A phenylalanine on a helix of Mediator complex subunit 10, from the fungal order Eurotiales, sits in the middle of the hydrophobic patch where this nanobody is modelled to bind. Beside the patch runs a charged stretch of glutamate, lysine and arginine. Every structure and binding outcome here comes from computation, with no experimental measurement behind it.

The target sequence, which may be one domain of the protein: MASQGNADRLQQLDQKMTDLIDAFESLPQVQPPNPHPTAFFLLDFIRNSHKMLKNVDAEQYASGDSAAHETVKEVIGRNQFANLLLNDSSGKLSLMTGGDPSNPIDFGPDIKAKARSLTE

The starting nanobody: QVQLQESGGGLVQPGGSLRLSCAASGFTIIPYGMSWVRQAPGEGREWVSGINALGSNTDYADSVKGRFTIARDNVKNTLYLLMDSLKSDDTAVYYCAKAFYYDIGGDLSDFNSWGQGTQVTVSS

Here is the predicted structure of the unmutated complex.
């Protein structure tokens, strides 16, 4: 039961991250020729976090392996940071990502909801 | 591979200054809270200072407040500790530590990567 519950959690997190990446990739702000730097940074950051998750051995995670669980915890922490960036209305975080703090992106409620679901 | 490498330690007289550096490789420090933790001979590890991922919040142990300054340089992928007005009680191995998440860690279990440490010795 515990190992099946862990396997389900890993699969659910993977699917939620896939859904967010798919939604992000559809945004005009990440499309050539002029992707918005903050949007592009966030997409790349979330893709790298998803790559970390895909490297987790599912059997080790299901069995409670501490290194596998620490990696998933870290992926969740990276998702919390992405969610913080997505909701920054001040523009300070845009500067950290090479964006213009006077022109922040509003990512819209669908992307924000998907991002928040990754932190739960 | 995730690595943290401290440098800048050494022997210094009381009242002196040192600047520690912690170079990260194999990962970016950008999304992570970072801290300095020290261990004096025969003692447990003592959290010294932390900085959140944004650099917007810093915190210090009472024993070092006003004397130490933590900073991060996300472009150079490096964490710093500027130590002024050093005392013999500051003698320790100083470790760089990476948190699981973006905020300053609340206890030592919040850190999942550690450097090898750099020795600071304050002696007349």
């Amino acid at each position: 039961m515990a190992s099946q519950g862990n396997a389900d959690r890993l699969q659910q997190l993977d699917q939620k991250m896939t859904d967010l990446i798919d939604a992000f990739e559809s945004l005009p702000q990440v499309q050539p020729p002029n992707p918005h730097p903050t949007a592009f940074f966030l997409l790349d950051f979330i893709r790298n976090s998803h790559k970390m998750l895909k490297n987790v051995d599912a059997e080790q995670y299901a069995s409670g392996d501490s290194a596998a669980h620490e990696t998933v915890k870290e992926v969740i922490g990276r998702n919390q940071f992405a969610n913080l960036l997505l909701n920054d209305s001040s523009g300070k975080l845009s500067l950290m990502t090479g964006g213009d703090p006077s022109n922040p992106i509003d990512f819209g409620p669908d992307i924000k909801a998907k991002a928040r679901s990754l932190t739960e | 591979q995730v690595q943290l490498q401290e440098s800048g330690g050494g022997l210094v007289q009381p009242g002196g200054s040192l600047r520690l550096s912690c170079a990260a490789s194999g990962f970016t420090i950008i999304p992570y809270g970072m801290s300095w933790v020290r261990q004096a001979p025969g003692e447990g590890r003592e959290w010294v200072s932390g900085i959140n991922a944004l650099g917007s919040n810093t915190d210090y142990a009472d024993s070092v407040k006003g004397r130490f300054t933590i900073a991060r340089d996300n472009v150079k992928n490096t964490l710093y500790l500027l130590m002024d007005s050093l005392k013999s009680d500051d003698t320790a191995v100083y470790y760089c530590a990476k948190a699981f998440y973006y905020d300053i860690g609340g206890d030592l279990s919040d850190f999942n990567s550690w450097g090898q440490g750099t020795q600071v010795t304050v002696s007349s």

Residues are numbered sequentially along each chain, without an antibody scheme. At the start, the binder's I30, P31, A53, L54 and Y102 gather around that phenylalanine, target F81, while its Y32, K98, F100 and N112 meet target E74. Each variant makes one substitution in the reference, the best design so far, and replaces it only by ranking better.

What happens when F100E puts an acid in the binder's CDR3 loop?

Prediction: The variant ranks worse, and the starting design remains the reference. F100 lies against target E70, K73 and E74, whereas the glutamate version cannot be placed reliably on the target. Losing the ring and bringing a negative charge near E70 and E74 are both plausible causes.

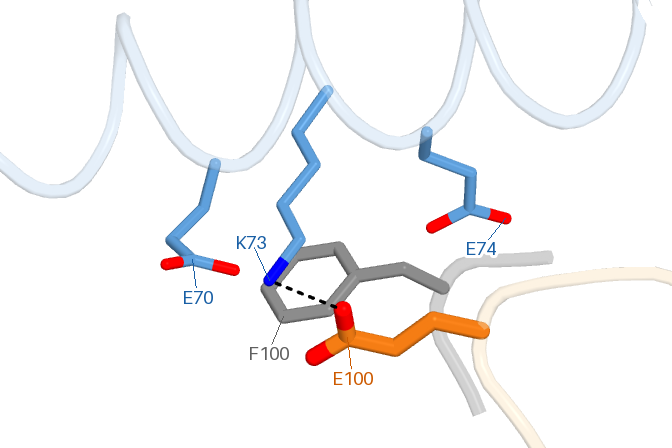
F100E beside target E70, K73 and E74, with the old side chain in gray, the new one in orange and target residues in blue. Dashes in these pictures mark polar contacts in a single prediction; the discussion ignores those that don't recur across predictions.

Does moving a methyl branch matter, as I30L does in CDR1?

Prediction: This substitution is predicted to strengthen binding and is carried forward. Isoleucine touches target F81, while leucine also reaches F41 and M96. The two side chains are the same size, so leucine's shape probably suits this hydrophobic patch better.

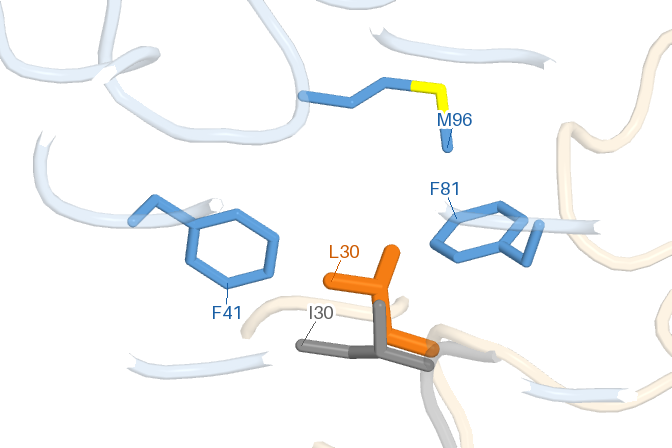
I30L with target F41, F81 and M96.

What about Y101F, which removes a hydroxyl from CDR3?

Prediction: It ranks better, and F101 joins L30 in the reference. The tyrosine rests against target K73, but the phenylalanine only grazes G77 and Q80. Such light contact does not explain the gain.

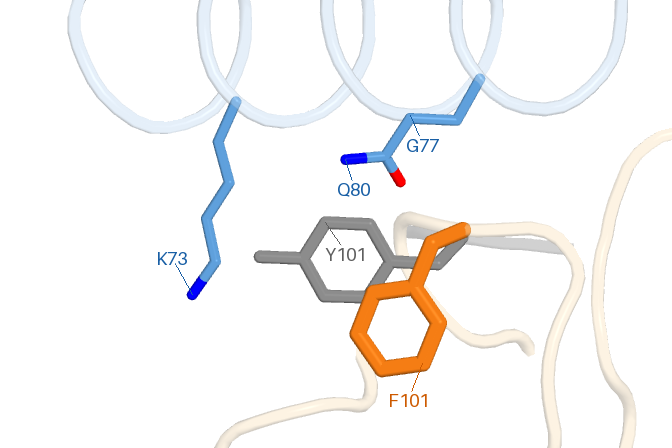
Y101F with target K73, G77 and Q80.

How does an aromatic ring fare near the end of CDR3, in N112Y?

Prediction: The change is computed to be strongly unfavorable and is dropped. N112 makes a hydrogen bond to target E74, and with tyrosine there is no dependable model of the complex. Tyrosine can donate a hydrogen bond too, but its hydroxyl probably sits too far out to replace the compact amide.

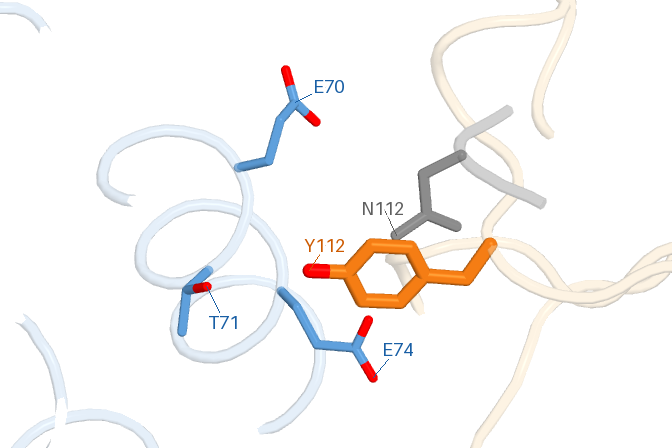
N112Y near target E70, T71 and E74.

What does an added hydroxyl do in F100Y?

Prediction: It is predicted to weaken binding, so F100 stays. Either ring lies against target E70, K73 and E74, leaving no difference in contacts to account for the result. One possibility is that the hydroxyl loses access to water without finding a partner.

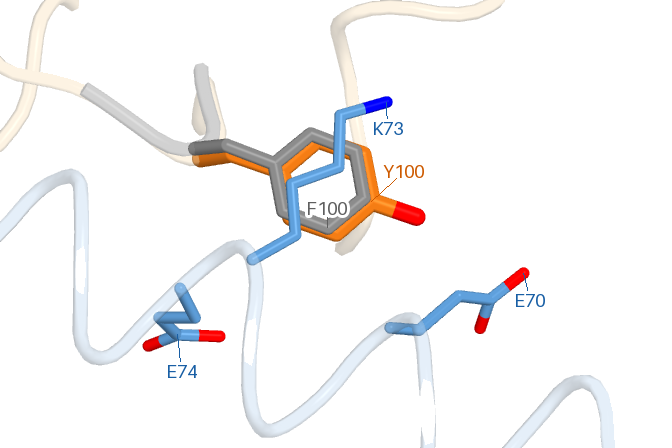
F100Y against target E70, K73 and E74.

What follows from trading one positive side chain for another in CDR3, with K98R?

Prediction: This variant ranks far worse, and lysine is kept. K98 forms a salt bridge with target E74, but the arginine version has no convincing bound arrangement. Charge alone seems insufficient here, perhaps because arginine's broad, flat tip cannot fit where lysine's small amine does.

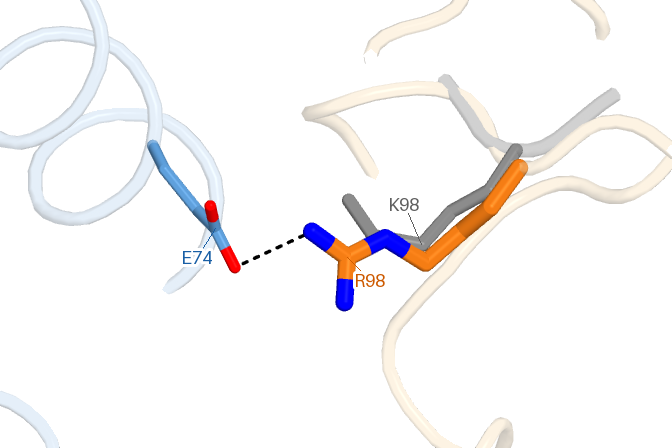
K98R with target E74.

And if N112D turns the binder's amide into an acid?

Prediction: The substitution is predicted to weaken binding greatly and is set aside. The reference has a hydrogen bond from N112 to target E74, while the variant's placement is uncertain. Aspartate is nearly the same size as asparagine, so chemistry is the likely problem: its charged side chain cannot donate that bond and would repel the glutamate.

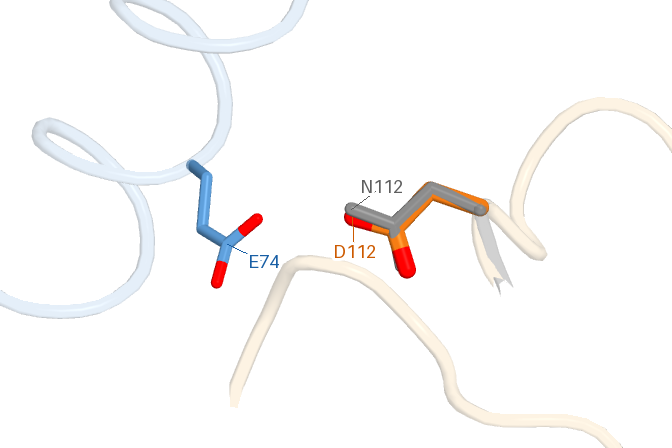
N112D near target E74, with the variant laid onto the earlier design's pose.

How does a smaller ring in CDR1 compare, in Y32H?

Prediction: Histidine ranks worse, leaving Y32 in place. Tyrosine both touches and hydrogen bonds to target E74 and R78. Histidine preserves the interactions with E74 but loses R78, suggesting that it is too short to span the pair.

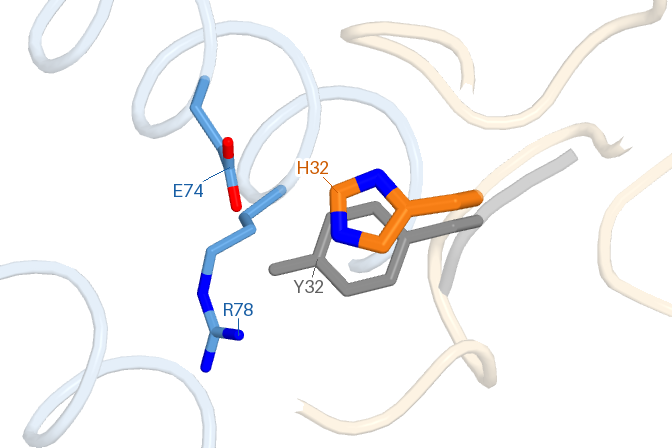
Y32H with target E74 and R78.

What is the effect of K98W, which exchanges a charge for a large ring?

Prediction: It is computed to be highly unfavorable, and the reference is unchanged. Tryptophan cannot reproduce lysine's salt bridge to target E74, and no trustworthy complex emerges. Together with K98R, this suggests that the position needs both a positive charge and a slender shape.

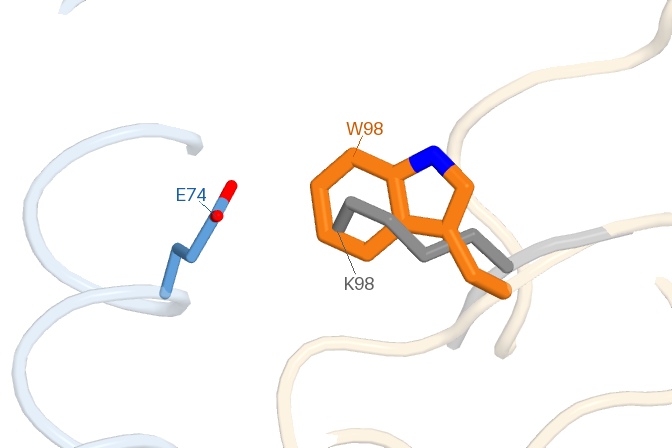
K98W near target E74, with the variant superimposed on the earlier design's pose.

Over in CDR2, what does L54Y do?

Prediction: Tyrosine is predicted to weaken binding, so leucine remains. In the current reference, L54 nestles against target F81 and M96. Tyrosine keeps M96 and picks up L84 and L93 but lets go of F81. That lost contact, or a polar hydroxyl among greasy neighbors, may outweigh the new packing.

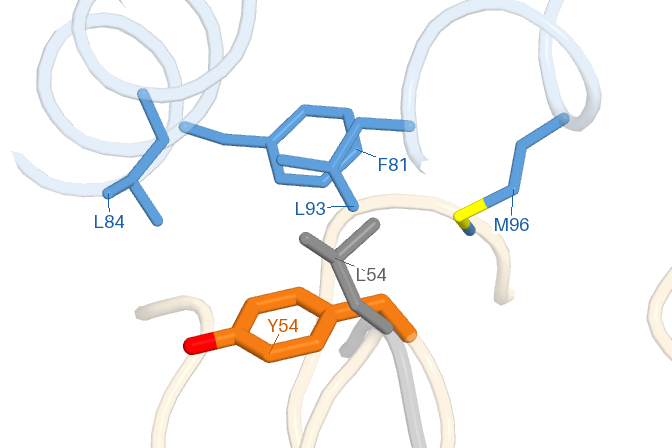
L54Y among target F81, L84, L93 and M96.

Where does Y102D, a small acid in place of a CDR3 ring, leave the design?

Prediction: It ranks far worse and is not kept. Y102 covers target Q80, F81 and L84, whereas the aspartate variant cannot be positioned with confidence. A short, charged side chain is probably a poor substitute for a ring on this largely nonpolar surface.

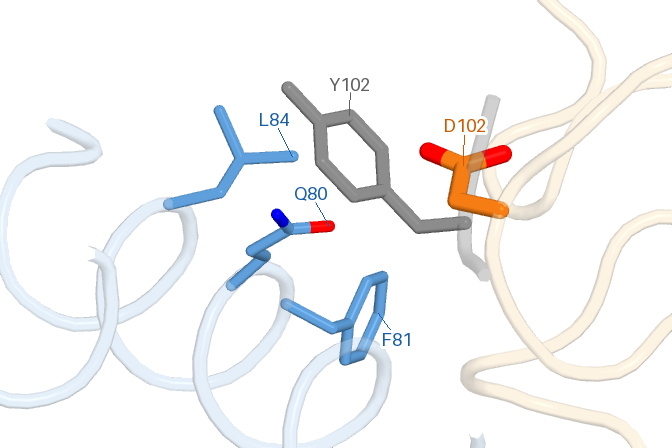
Y102D with target Q80, F81 and L84.

Does F111L, a swap between hydrophobic residues in CDR3, make a difference?

Prediction: The swap is computed to be unfavorable, and F111 is retained. Neither side chain touches the target consistently, yet the binder's F100 loses its contact with target E70. F111 may therefore support the loop shape that presents F100.

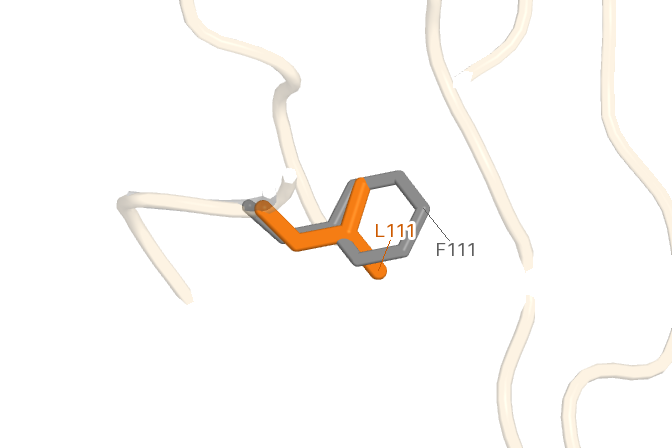
F111L, with no target residue close enough to be drawn.

What comes of giving a CDR3 glycine a side chain, in G105S?

Prediction: Serine is computed to be favorable, and this variant becomes the reference. Position 105 has no lasting contact with the target before or after, but a salt bridge appears between binder D110 and target K73. Serine allows fewer backbone conformations than glycine and may steer the loop toward that pairing.

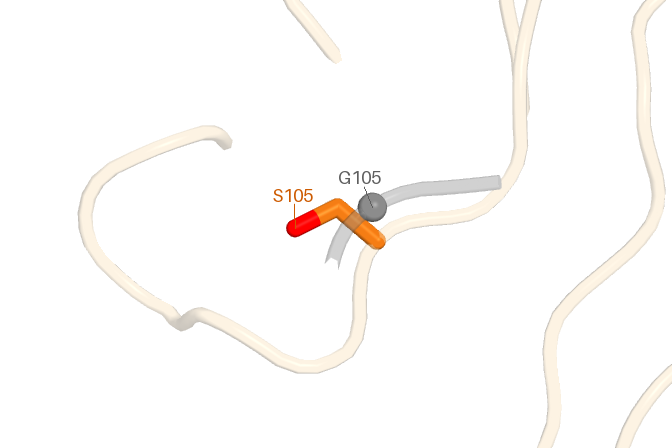
G105S, with no target residue near enough to appear.

How does Y32H behave with S105 now in place?

Prediction: Once more it is predicted to weaken binding, and tyrosine stays. Histidine still touches and hydrogen bonds to target E74 while giving up both interactions with R78. The change in CDR3 does not appear to make up for this loss in CDR1.

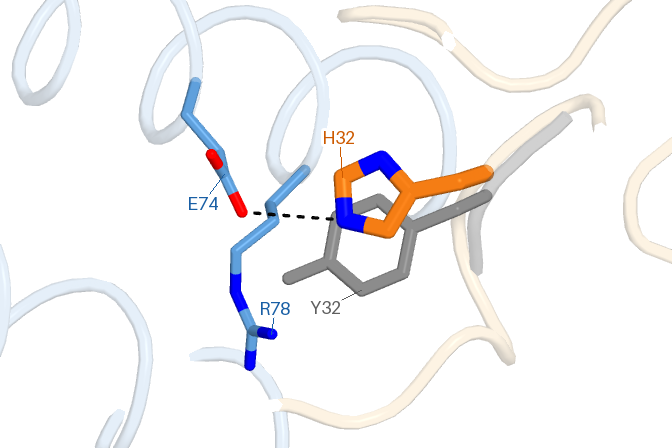
Y32H beside target E74 and R78.

What happens when L30E brings a charge into CDR1?

Prediction: The variant ranks far worse and is discarded. In this reference, L30 contacts target F41 and F81. Glutamate touches F41 and M96 but no longer F81, and holding a carboxylate against such nonpolar residues is likely to be costly.

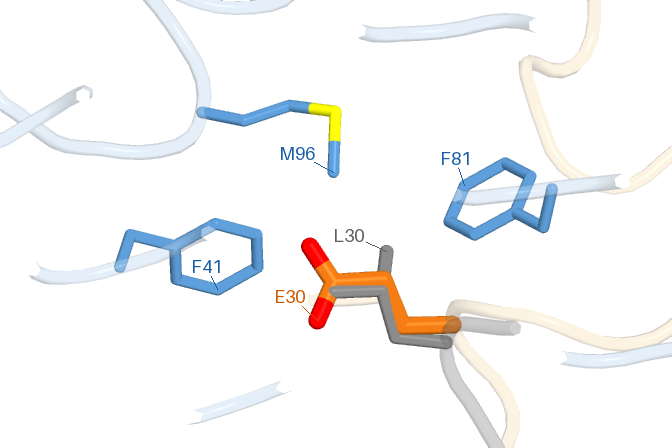
L30E with target F41, F81 and M96.

And an aromatic ring at the same position, with L30F?

Prediction: Phenylalanine is computed to be unfavorable, so L30 remains. The ring keeps leucine's contacts with target F41 and F81 and adds M96, so the contacts alone do not explain the drop. Its greater bulk and rigidity may make for a less comfortable fit.

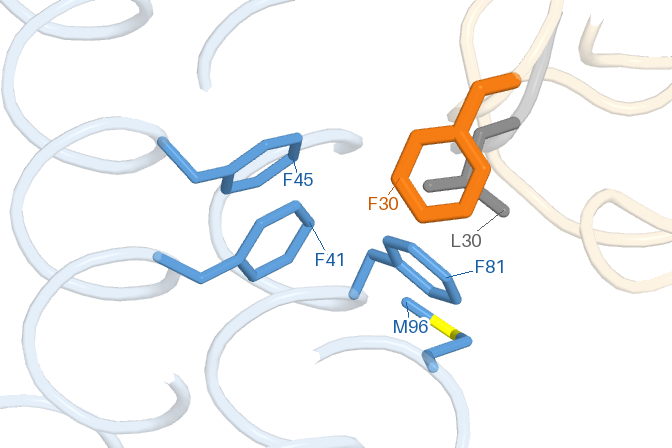
L30F among target F41, F45, F81 and M96.

The best design overall carries I30L, Y101F and G105S. It ranks far better than the start, although its predicted interface is only moderately confident.

Its sequence: QVQLQESGGGLVQPGGSLRLSCAASGFTILPYGMSWVRQAPGEGREWVSGINALGSNTDYADSVKGRFTIARDNVKNTLYLLMDSLKSDDTAVYYCAKAFFYDISGDLSDFNSWGQGTQVTVSS

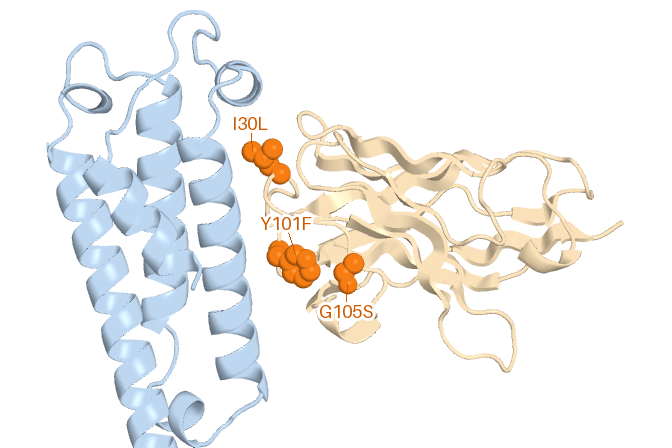
The whole final complex, with the target in pale blue, the binder in pale orange and the side chains that differ from the start as orange spheres.

On this target, the predictions favor a binder that covers the patch around F81 with well-fitted hydrophobic side chains. The binder's L30, P31, A53, L54 and Y102 all touch that residue and spread onto its neighbors. Leucine is the preferred residue among those tried at positions 30 and 54, where aromatic rings rank worse. Acids at 30 or 102 are especially worth avoiding.

Around target E74, the predictions favor precise polar partners: binder lysine at 98 for the salt bridge, asparagine at 112 for a hydrogen bond, and tyrosine at 32 to reach target R78 as well. Phenylalanine at 100 lies along the same charged stretch. Even close chemical relatives are predicted to weaken binding at these positions, most sharply at 98 and 112.

Within CDR3, residues with little or no target contact also count. The predictions favor phenylalanine at 101 and 111 and serine at 105, the last accompanied by a modelled salt bridge from binder D110 to target K73.